# Designing a minibinder against a Bacillales competence protein, one substitution at a time

The target is a competence protein from Bacillales; the sequence may cover only one of its domains.

Target sequence: MMIRRKYVMNKETVAMMEHYDSNGAEQAMVVEGENTFLVAQPRLEILNHTLNHFGLDLDGGLAGAKSVLGGKYRLPVCINAQLGMVWFSSRSFRLVGGVWFSYIHVHDLEEMNEKETLVHTDYGHCLPVSLSKNQLIFKRDQASYLHTTFHERSLGKKNFYYEPGSGSTFCKEPGELHYRVKRKEE

Starting binder, 68 residues: MRLSDLTDPQQFVDGDLSAYVGRFTDEAGREITALIAVDEDGEPLYAVPLRPDSNIEAYVRYAFEEVR

Backbone model:
């Protein structure tokens, strides 16, 4: 199995699981497109690096999810709404265990029993998860709503423009604590 | 999603926890059904949009499991 030293998640990244080498060091098993490979980094390191690549960090991503969804537990994180990169986990991203999914690649959920579900993803992969089908539907629906919300926010309806004299004049004299809007009669 | 944003909320209770299911209009003007679980102080613990054909009682049960 191929081992990479570094990885940046992308729109083709489907899932990530923890893996341990012969010395017990944490690595990530990454599913990207049709391929599976190991990365010599913990999943959290990969996620943090990827978030930084898109101008975010994990605390900011979780705060963003909280502002949209409300609540406190097991929130998804939006890495990039334009690319559909919204991730959720069967547990907290900060805890060990669980399988991390890109919600957009989760195709079908097959109940194995009351507490286990077989996740069918794009590219034909199958991943068993220790969550009920309905719990996974909840998490995917939260991620989907987060994606739609941030995607809609990124769509502008008004072009930026420059028109001299059409706006406000602001002023701040030496020694003042903040800007004031200058009245036109002044 | 906040509880005060729900129209016609229906309450479900499990001990100190409550869940409310009602209509929510998002910032794009779309109306969806939402489930919001809160603690005894009314602070939101869990929120999720529901599909139109959802089994509400089952979804409420799973939301309570999620926050425990």

Every structure and outcome below is computed, inferred from how a structure prediction model judges the interface after each sequence change, and none has been measured.

## Y59F

If the binder undergoes Y59F, its complex with the target is predicted to form less readily. Y59 sits in the binder's only helix, and the substitution removes a single hydroxyl while keeping the aromatic ring. Neither the starting design nor the mutant gives a pose that can be trusted, so there are no reliable contacts to explain the loss. Y59 stays, and the starting sequence remains the working design.

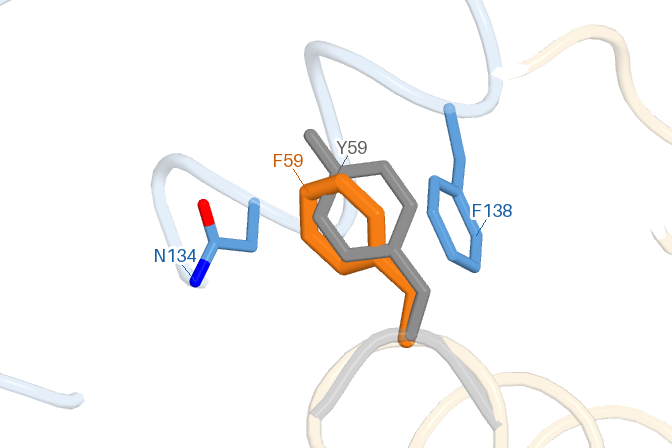
Close-up of Y59F near target residues N134 and F138, with the old side chain in gray, the new one in orange and the target in blue; the old binder is laid onto the new pose. Only one of the repeated predictions is pictured each time, with dashes for its possible hydrogen bonds; the text goes by what most predictions agree on, which may be fewer bonds.

## E27T

The binder is altered by E27T, and its predicted grip on the target is loosened. E27 is in a loop after the second strand. Threonine is smaller and uncharged, so the mutant gives up a negative charge. That may matter against a target with many basic residues, but it is only a guess, because the model settles on no dependable pose before or after the change. E27 is kept.

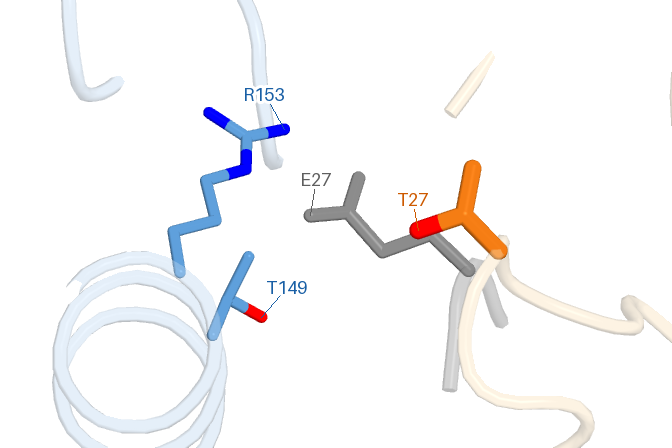
Close-up of E27T, with target residues T149 and R153 drawn.

## E27G

As long as E27G is included, the binder is expected to underperform the working design. Here the same loop position loses its side chain altogether. The result agrees with E27T: both mutants lack the negative charge, and both are predicted to be worse. Loss of charge is therefore a reasonable inference, though again no trustworthy contacts exist to confirm it. Glycine also makes a loop more flexible, which threonine does not, so flexibility alone can't account for both results. E27 stays.

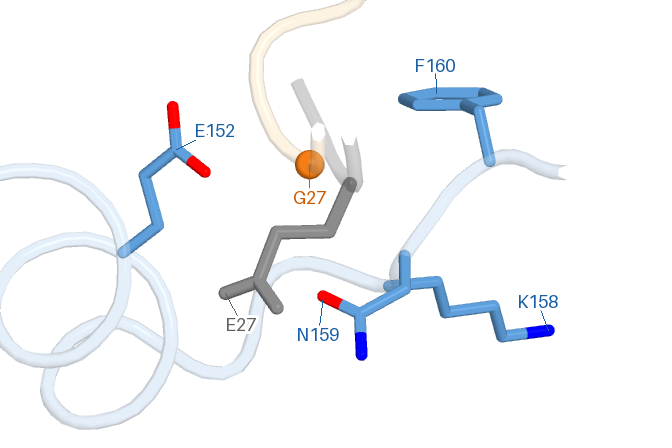
Close-up of E27G, with target residues E152, K158, N159 and F160 drawn and the old binder laid onto the new pose.

## I32L

As a result of I32L, predicted affinity toward the target is neither gained nor lost. I32 lies in the third strand. Isoleucine and leucine are equally greasy and the same size, differing only in where the chain branches, so a neutral result is unsurprising. The pose is still too uncertain to say what either side chain touches. The working design keeps I32.

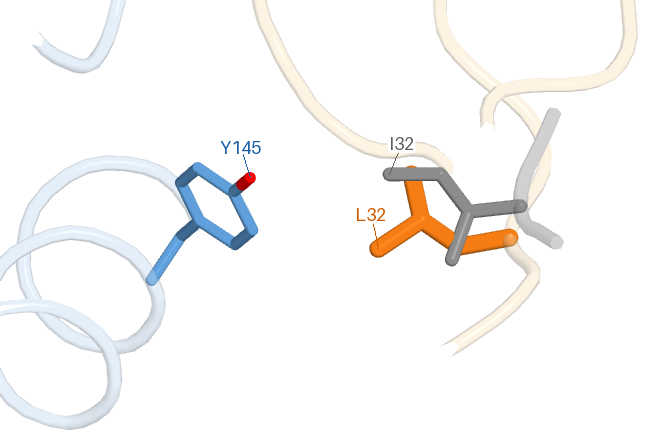
Close-up of I32L, with target residue Y145 drawn.

## Y46S

In the presence of Y46S, binding to the target appears enhanced in the prediction. Position 46 is in the fourth strand. With Y46 there is no pose to rely on; with S46 the model places the strand against the target, where the serine lightly contacts L69, G71, F138 and Q142. A plausible reading is that a large tyrosine ring is too bulky for this spot and a small side chain lets the strand come closer. S46 is carried forward, so the working design now has contacts to compare.

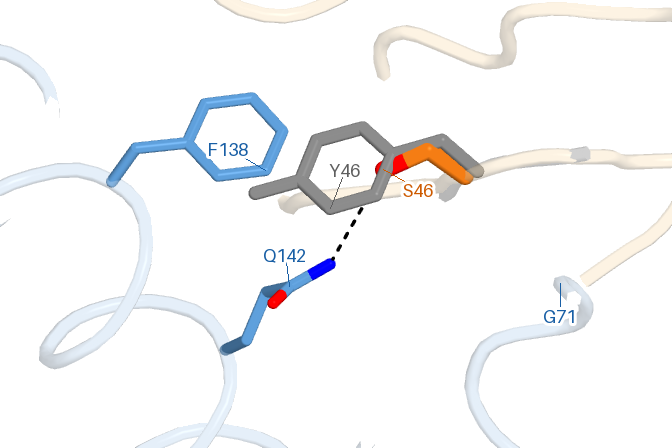
Close-up of Y46S, with target residues G71, F138 and Q142 drawn and the old binder laid onto the new pose.

## Y59F, revisited with S46 in place

If the binder undergoes Y59F now, its complex with the target is predicted to form more readily. In the working design, Y59 rests against the target's I137 and F138 and hydrogen-bonds to D141. F59 keeps both hydrophobic contacts and gives up the hydrogen bond. Nearby, the binder's A58 gains contact with N134, while E66 loses a salt bridge with R74. The likely inference is that a plain aromatic ring suits the greasy I137/F138 surface well enough to do without the hydroxyl. The same substitution is predicted to hurt in the starting sequence, so its value depends on context. F59 is carried forward.

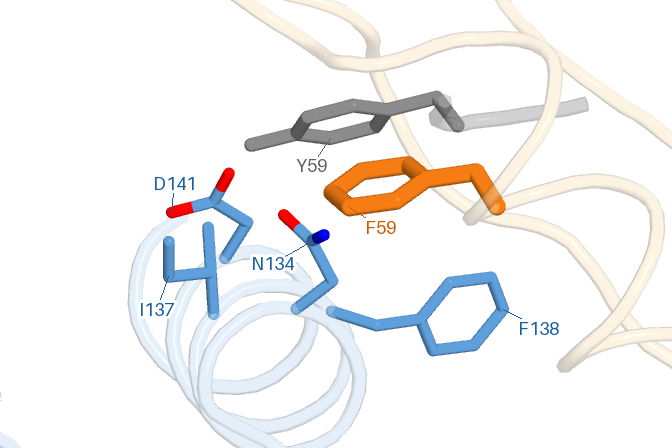
Close-up of Y59F, with target residues N134, I137, F138 and D141 drawn.

## R30F

The binder is altered by R30F, and its predicted grip on the target is loosened, by a large margin. R30, in the third strand, forms a salt bridge with the target's E152. Phenylalanine carries no charge and can't replace that bond, and the model no longer finds a dependable pose for the mutant at all. Putting a bulky, greasy ring opposite an acidic residue is a likely part of the problem, but one lost salt bridge hardly explains so large a drop. R30 stays.

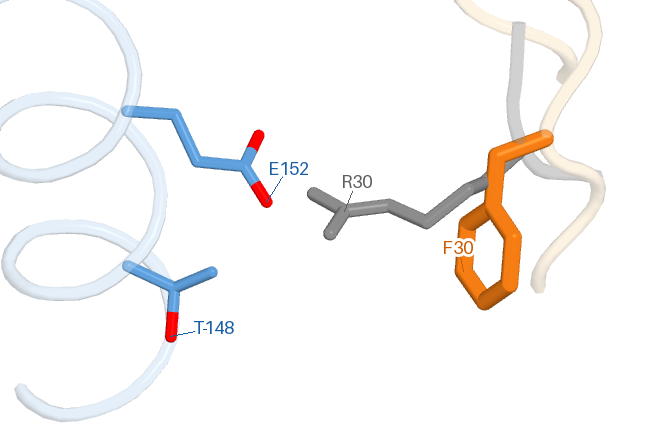
Close-up of R30F, with target residues T148 and E152 drawn and the variant laid onto the earlier design's pose.

## S46I

As long as S46I is included, the binder is predicted to track the working design closely. S46 only grazes the target's G71, F138 and Q142. I46 makes fuller hydrophobic contact with F138, and the binder's E66 regains its salt bridge with R74, yet neither change is predicted to improve binding. Together with Y46S, this suggests that position 46 tolerates a small or medium side chain, and that the trouble with tyrosine is its size. S46 stays.

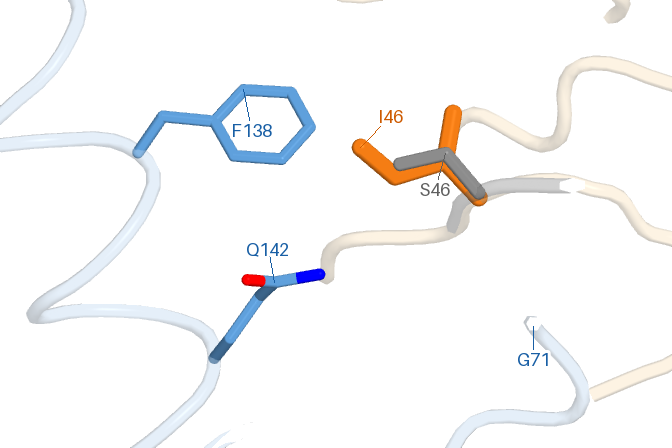
Close-up of S46I, with target residues G71, F138 and Q142 drawn.

## P49N

As a result of P49N, affinity toward the target is predicted to be lost. P49 is in the fourth strand and rests against the target's Y145. N49 still touches Y145, and the mutant even picks up contacts elsewhere: A47 pairs backbone to backbone with L69 and sits against it, and E66 bridges to R74. These gains evidently don't compensate. The probable reason is that polar asparagine is a poorer partner than proline for an aromatic ring. P49 stays.

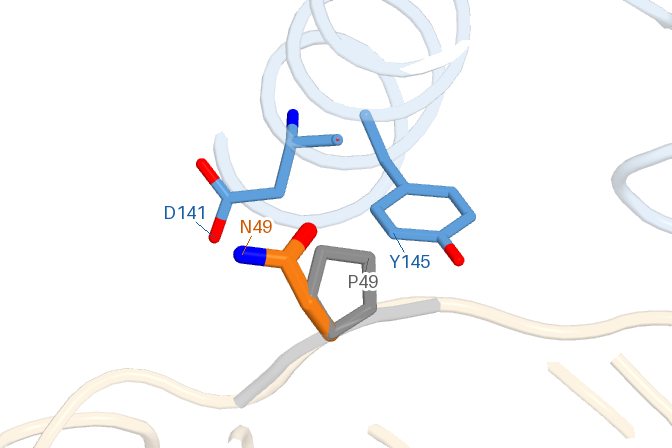
Close-up of P49N, with target residues D141 and Y145 drawn and the old binder laid onto the new pose.

## A47S + Y62F + V67A

In the presence of A47S + Y62F + V67A, binding to the target appears enhanced in the prediction. In the fourth strand, A47 has a backbone hydrogen bond to Q142. S47 keeps it, adds a backbone pairing with L69, and uses its side chain for another hydrogen bond to L69's backbone. In the helix, Y62 lies against Q135, F138 and K139, whereas F62 lies against N134, Q135 and F138. V67 only grazes Y73, and A67 has no lasting contact. L45 also gains a backbone pairing with G71. The new hydrogen bonds are a likely contributor, but the three substitutions arrive together and can't be credited separately. All three are carried forward.

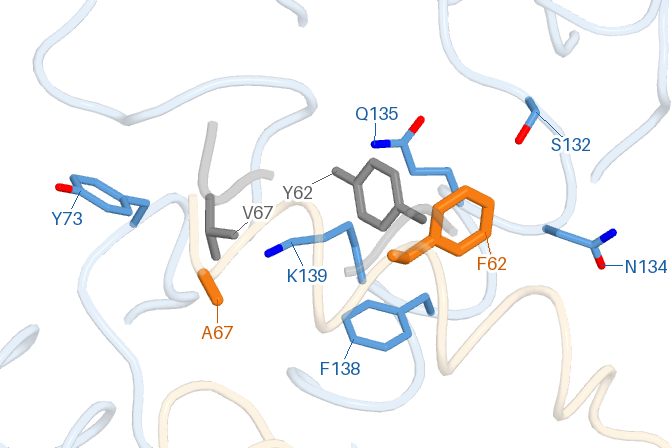
Close-up of Y62F and V67A, with target residues Y73, S132, N134, Q135, F138 and K139 drawn.

## F24M

If the binder undergoes F24M, its complex with the target is predicted to form more readily. F24, in the second strand, makes only slight contact with Y145, and M24 does the same. Around it, D26 settles against Y145 while R30 loses its salt bridge with E152. Methionine is greasy like phenylalanine but more flexible, which may help the strand adjust; the contacts themselves don't explain the gain. M24 is carried forward.

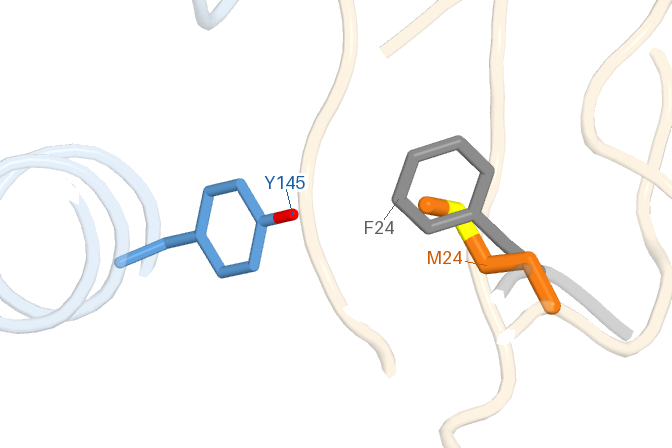
Close-up of F24M, with target residue Y145 drawn.

## V48L

The binder is altered by V48L, and its predicted grip on the target is loosened. V48, in the fourth strand, nestles against F138, D141 and Q142. L48 keeps F138 and Q142 but loses D141. P49 also loses its contact with D141, and E66 its hydrogen bond to Q142. Both side chains are hydrophobic, so the likely culprit is leucine's extra length in a close-fitting spot. V48 stays.

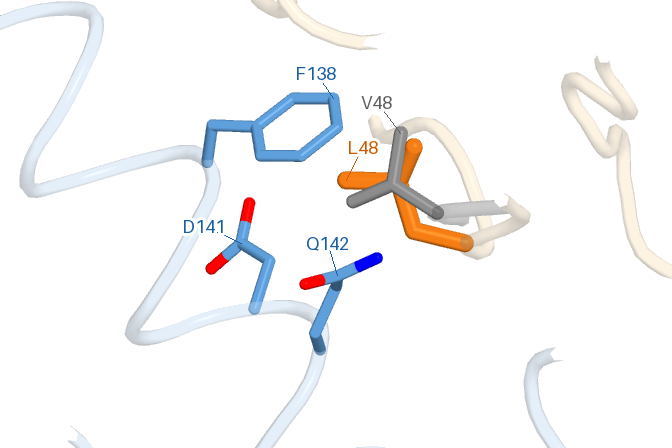
Close-up of V48L, with target residues F138, D141 and Q142 drawn.

## Q11R

As long as Q11R is included, the binder is expected to track the working design closely. Position 11 is in the first strand, and neither glutamine nor arginine has a lasting contact with the target. The added positive charge probably has nothing near enough to act on. Q11 stays.

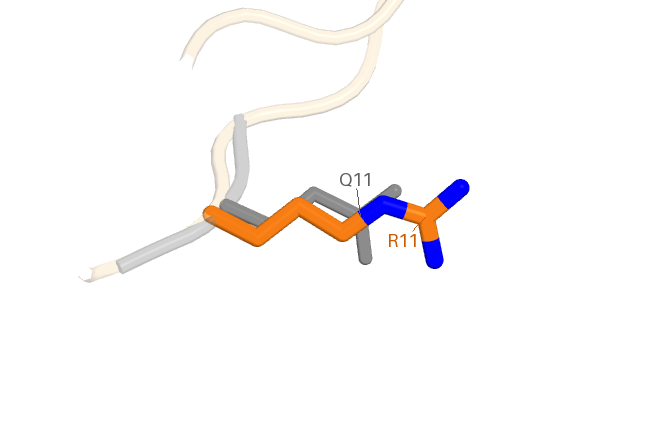
Close-up of Q11R; no target residue is close enough to be drawn.

## E66D

As a result of E66D, predicted affinity toward the target is neither gained nor lost. E66, near the end of the helix, touches F138, forms a salt bridge with K139 and hydrogen-bonds to Q142. The shorter D66 gives up F138 and Q142 but bridges to both R74 and K139. Keeping an acid beside these basic residues probably balances the lost contacts. E66 stays.

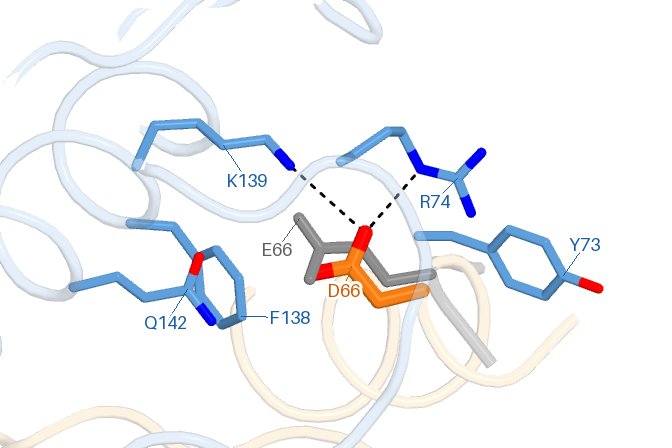
Close-up of E66D, with target residues Y73, R74, F138, K139 and Q142 drawn.

## D26A

In the presence of D26A, binding to the target appears unaffected in the prediction. D26, in the second strand, rests against Y145; A26 only skims it, while R30 recovers its salt bridge with E152. The aspartate's charge has no partner in the modelled interface, which may be why losing it costs nothing. D26 stays.

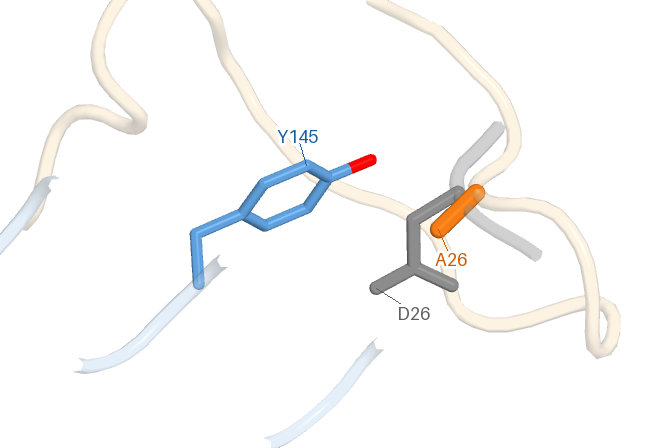
Close-up of D26A, with target residue Y145 drawn.

## T7S + Q10E + P52S

If the binder undergoes T7S + Q10E + P52S, its complex with the target is predicted to form as readily. T7 and P52 are in loops and Q10 is in the first strand. None of them has a lasting contact with the target, before or after, so a neutral result fits. The original three residues stay.

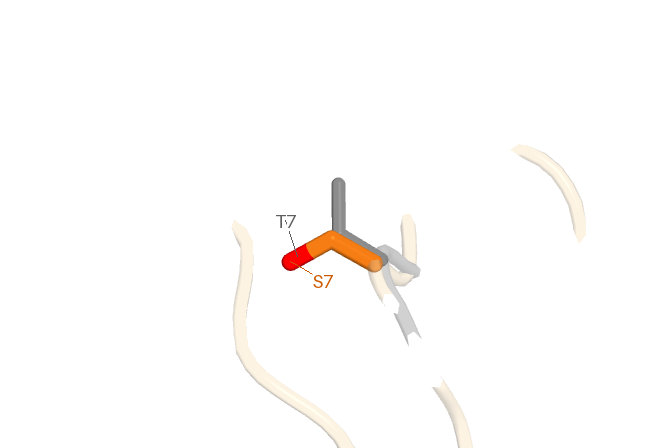
Close-up of T7S; no target residue is close enough to be drawn.

## M1Q

The binder is altered by M1Q, and its predicted grip on the target is loosened, again by a large margin. M1 pairs backbone to backbone with V68 and lies against Y145. Q1 still touches Y145 and adds a hydrogen bond to it, but the pairing with V68 disappears, the whole pose shifts, and S46 loses a hydrogen bond to Q142. R30 regains its bridge to E152, without rescuing the mutant. Swapping a greasy side chain for a polar one beside Y145 is the likely trigger. M1 stays.

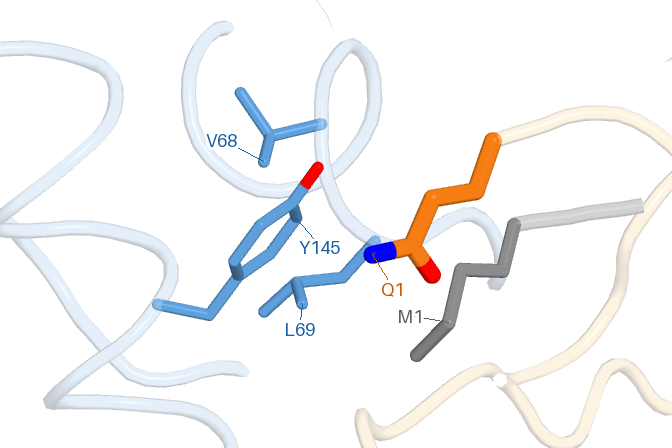
Close-up of M1Q, with target residues V68, L69 and Y145 drawn.

## The best design

The best design is the working design after F24M. It carries F24M, Y46S, A47S, Y59F, Y62F and V67A, and is predicted to bind far better than the starting sequence, with a confident modelled interface.

Final binder: MRLSDLTDPQQFVDGDLSAYVGRMTDEAGREITALIAVDEDGEPLSSVPLRPDSNIEAFVRFAFEEAR

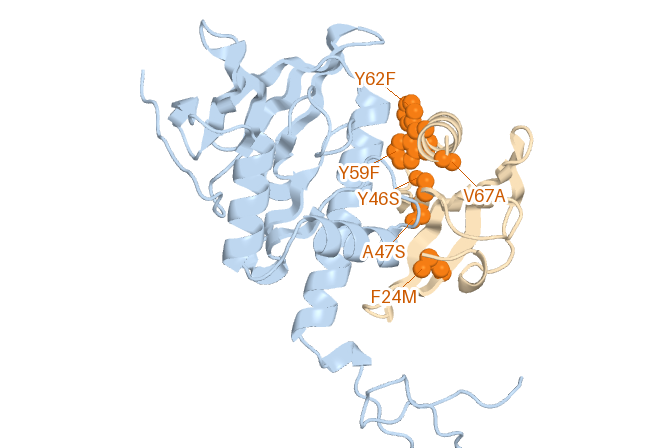
The whole complex, with the target in pale blue, the binder in pale orange and the side chains that differ from the start as orange spheres.

## What this target wants from a binder

The predictions favor a helix that presents flat, greasy surface to the target's I137 and F138. F59 does this once S46 is present, and F62 probably helps, though it was only tried alongside two other substitutions. Near the helix's end, position 66 wants an acid, either E or D, to face K139.

In the fourth strand, fit matters most. The predictions favor S or I over Y at 46, V over the longer L at 48, and P over N at 49. S47 offers hydrogen bonds to L69, but its own share of the gain is unproven.

Around Y145, the predictions favor keeping M1 and avoiding a polar Q there. M24 is preferred to F24 for reasons the contacts don't show, and D26 is dispensable. E27 is worth keeping: T and G both look worse, and in the final model it forms a salt bridge with R153, although both were tried before any reliable pose existed. At position 30, avoid F; the arginine's bridge to E152 comes and goes among good designs, so that bond alone is not essential.

Finally, changes at positions 7, 10, 11 and 52, which lie away from the target, are predicted to make little difference to binding.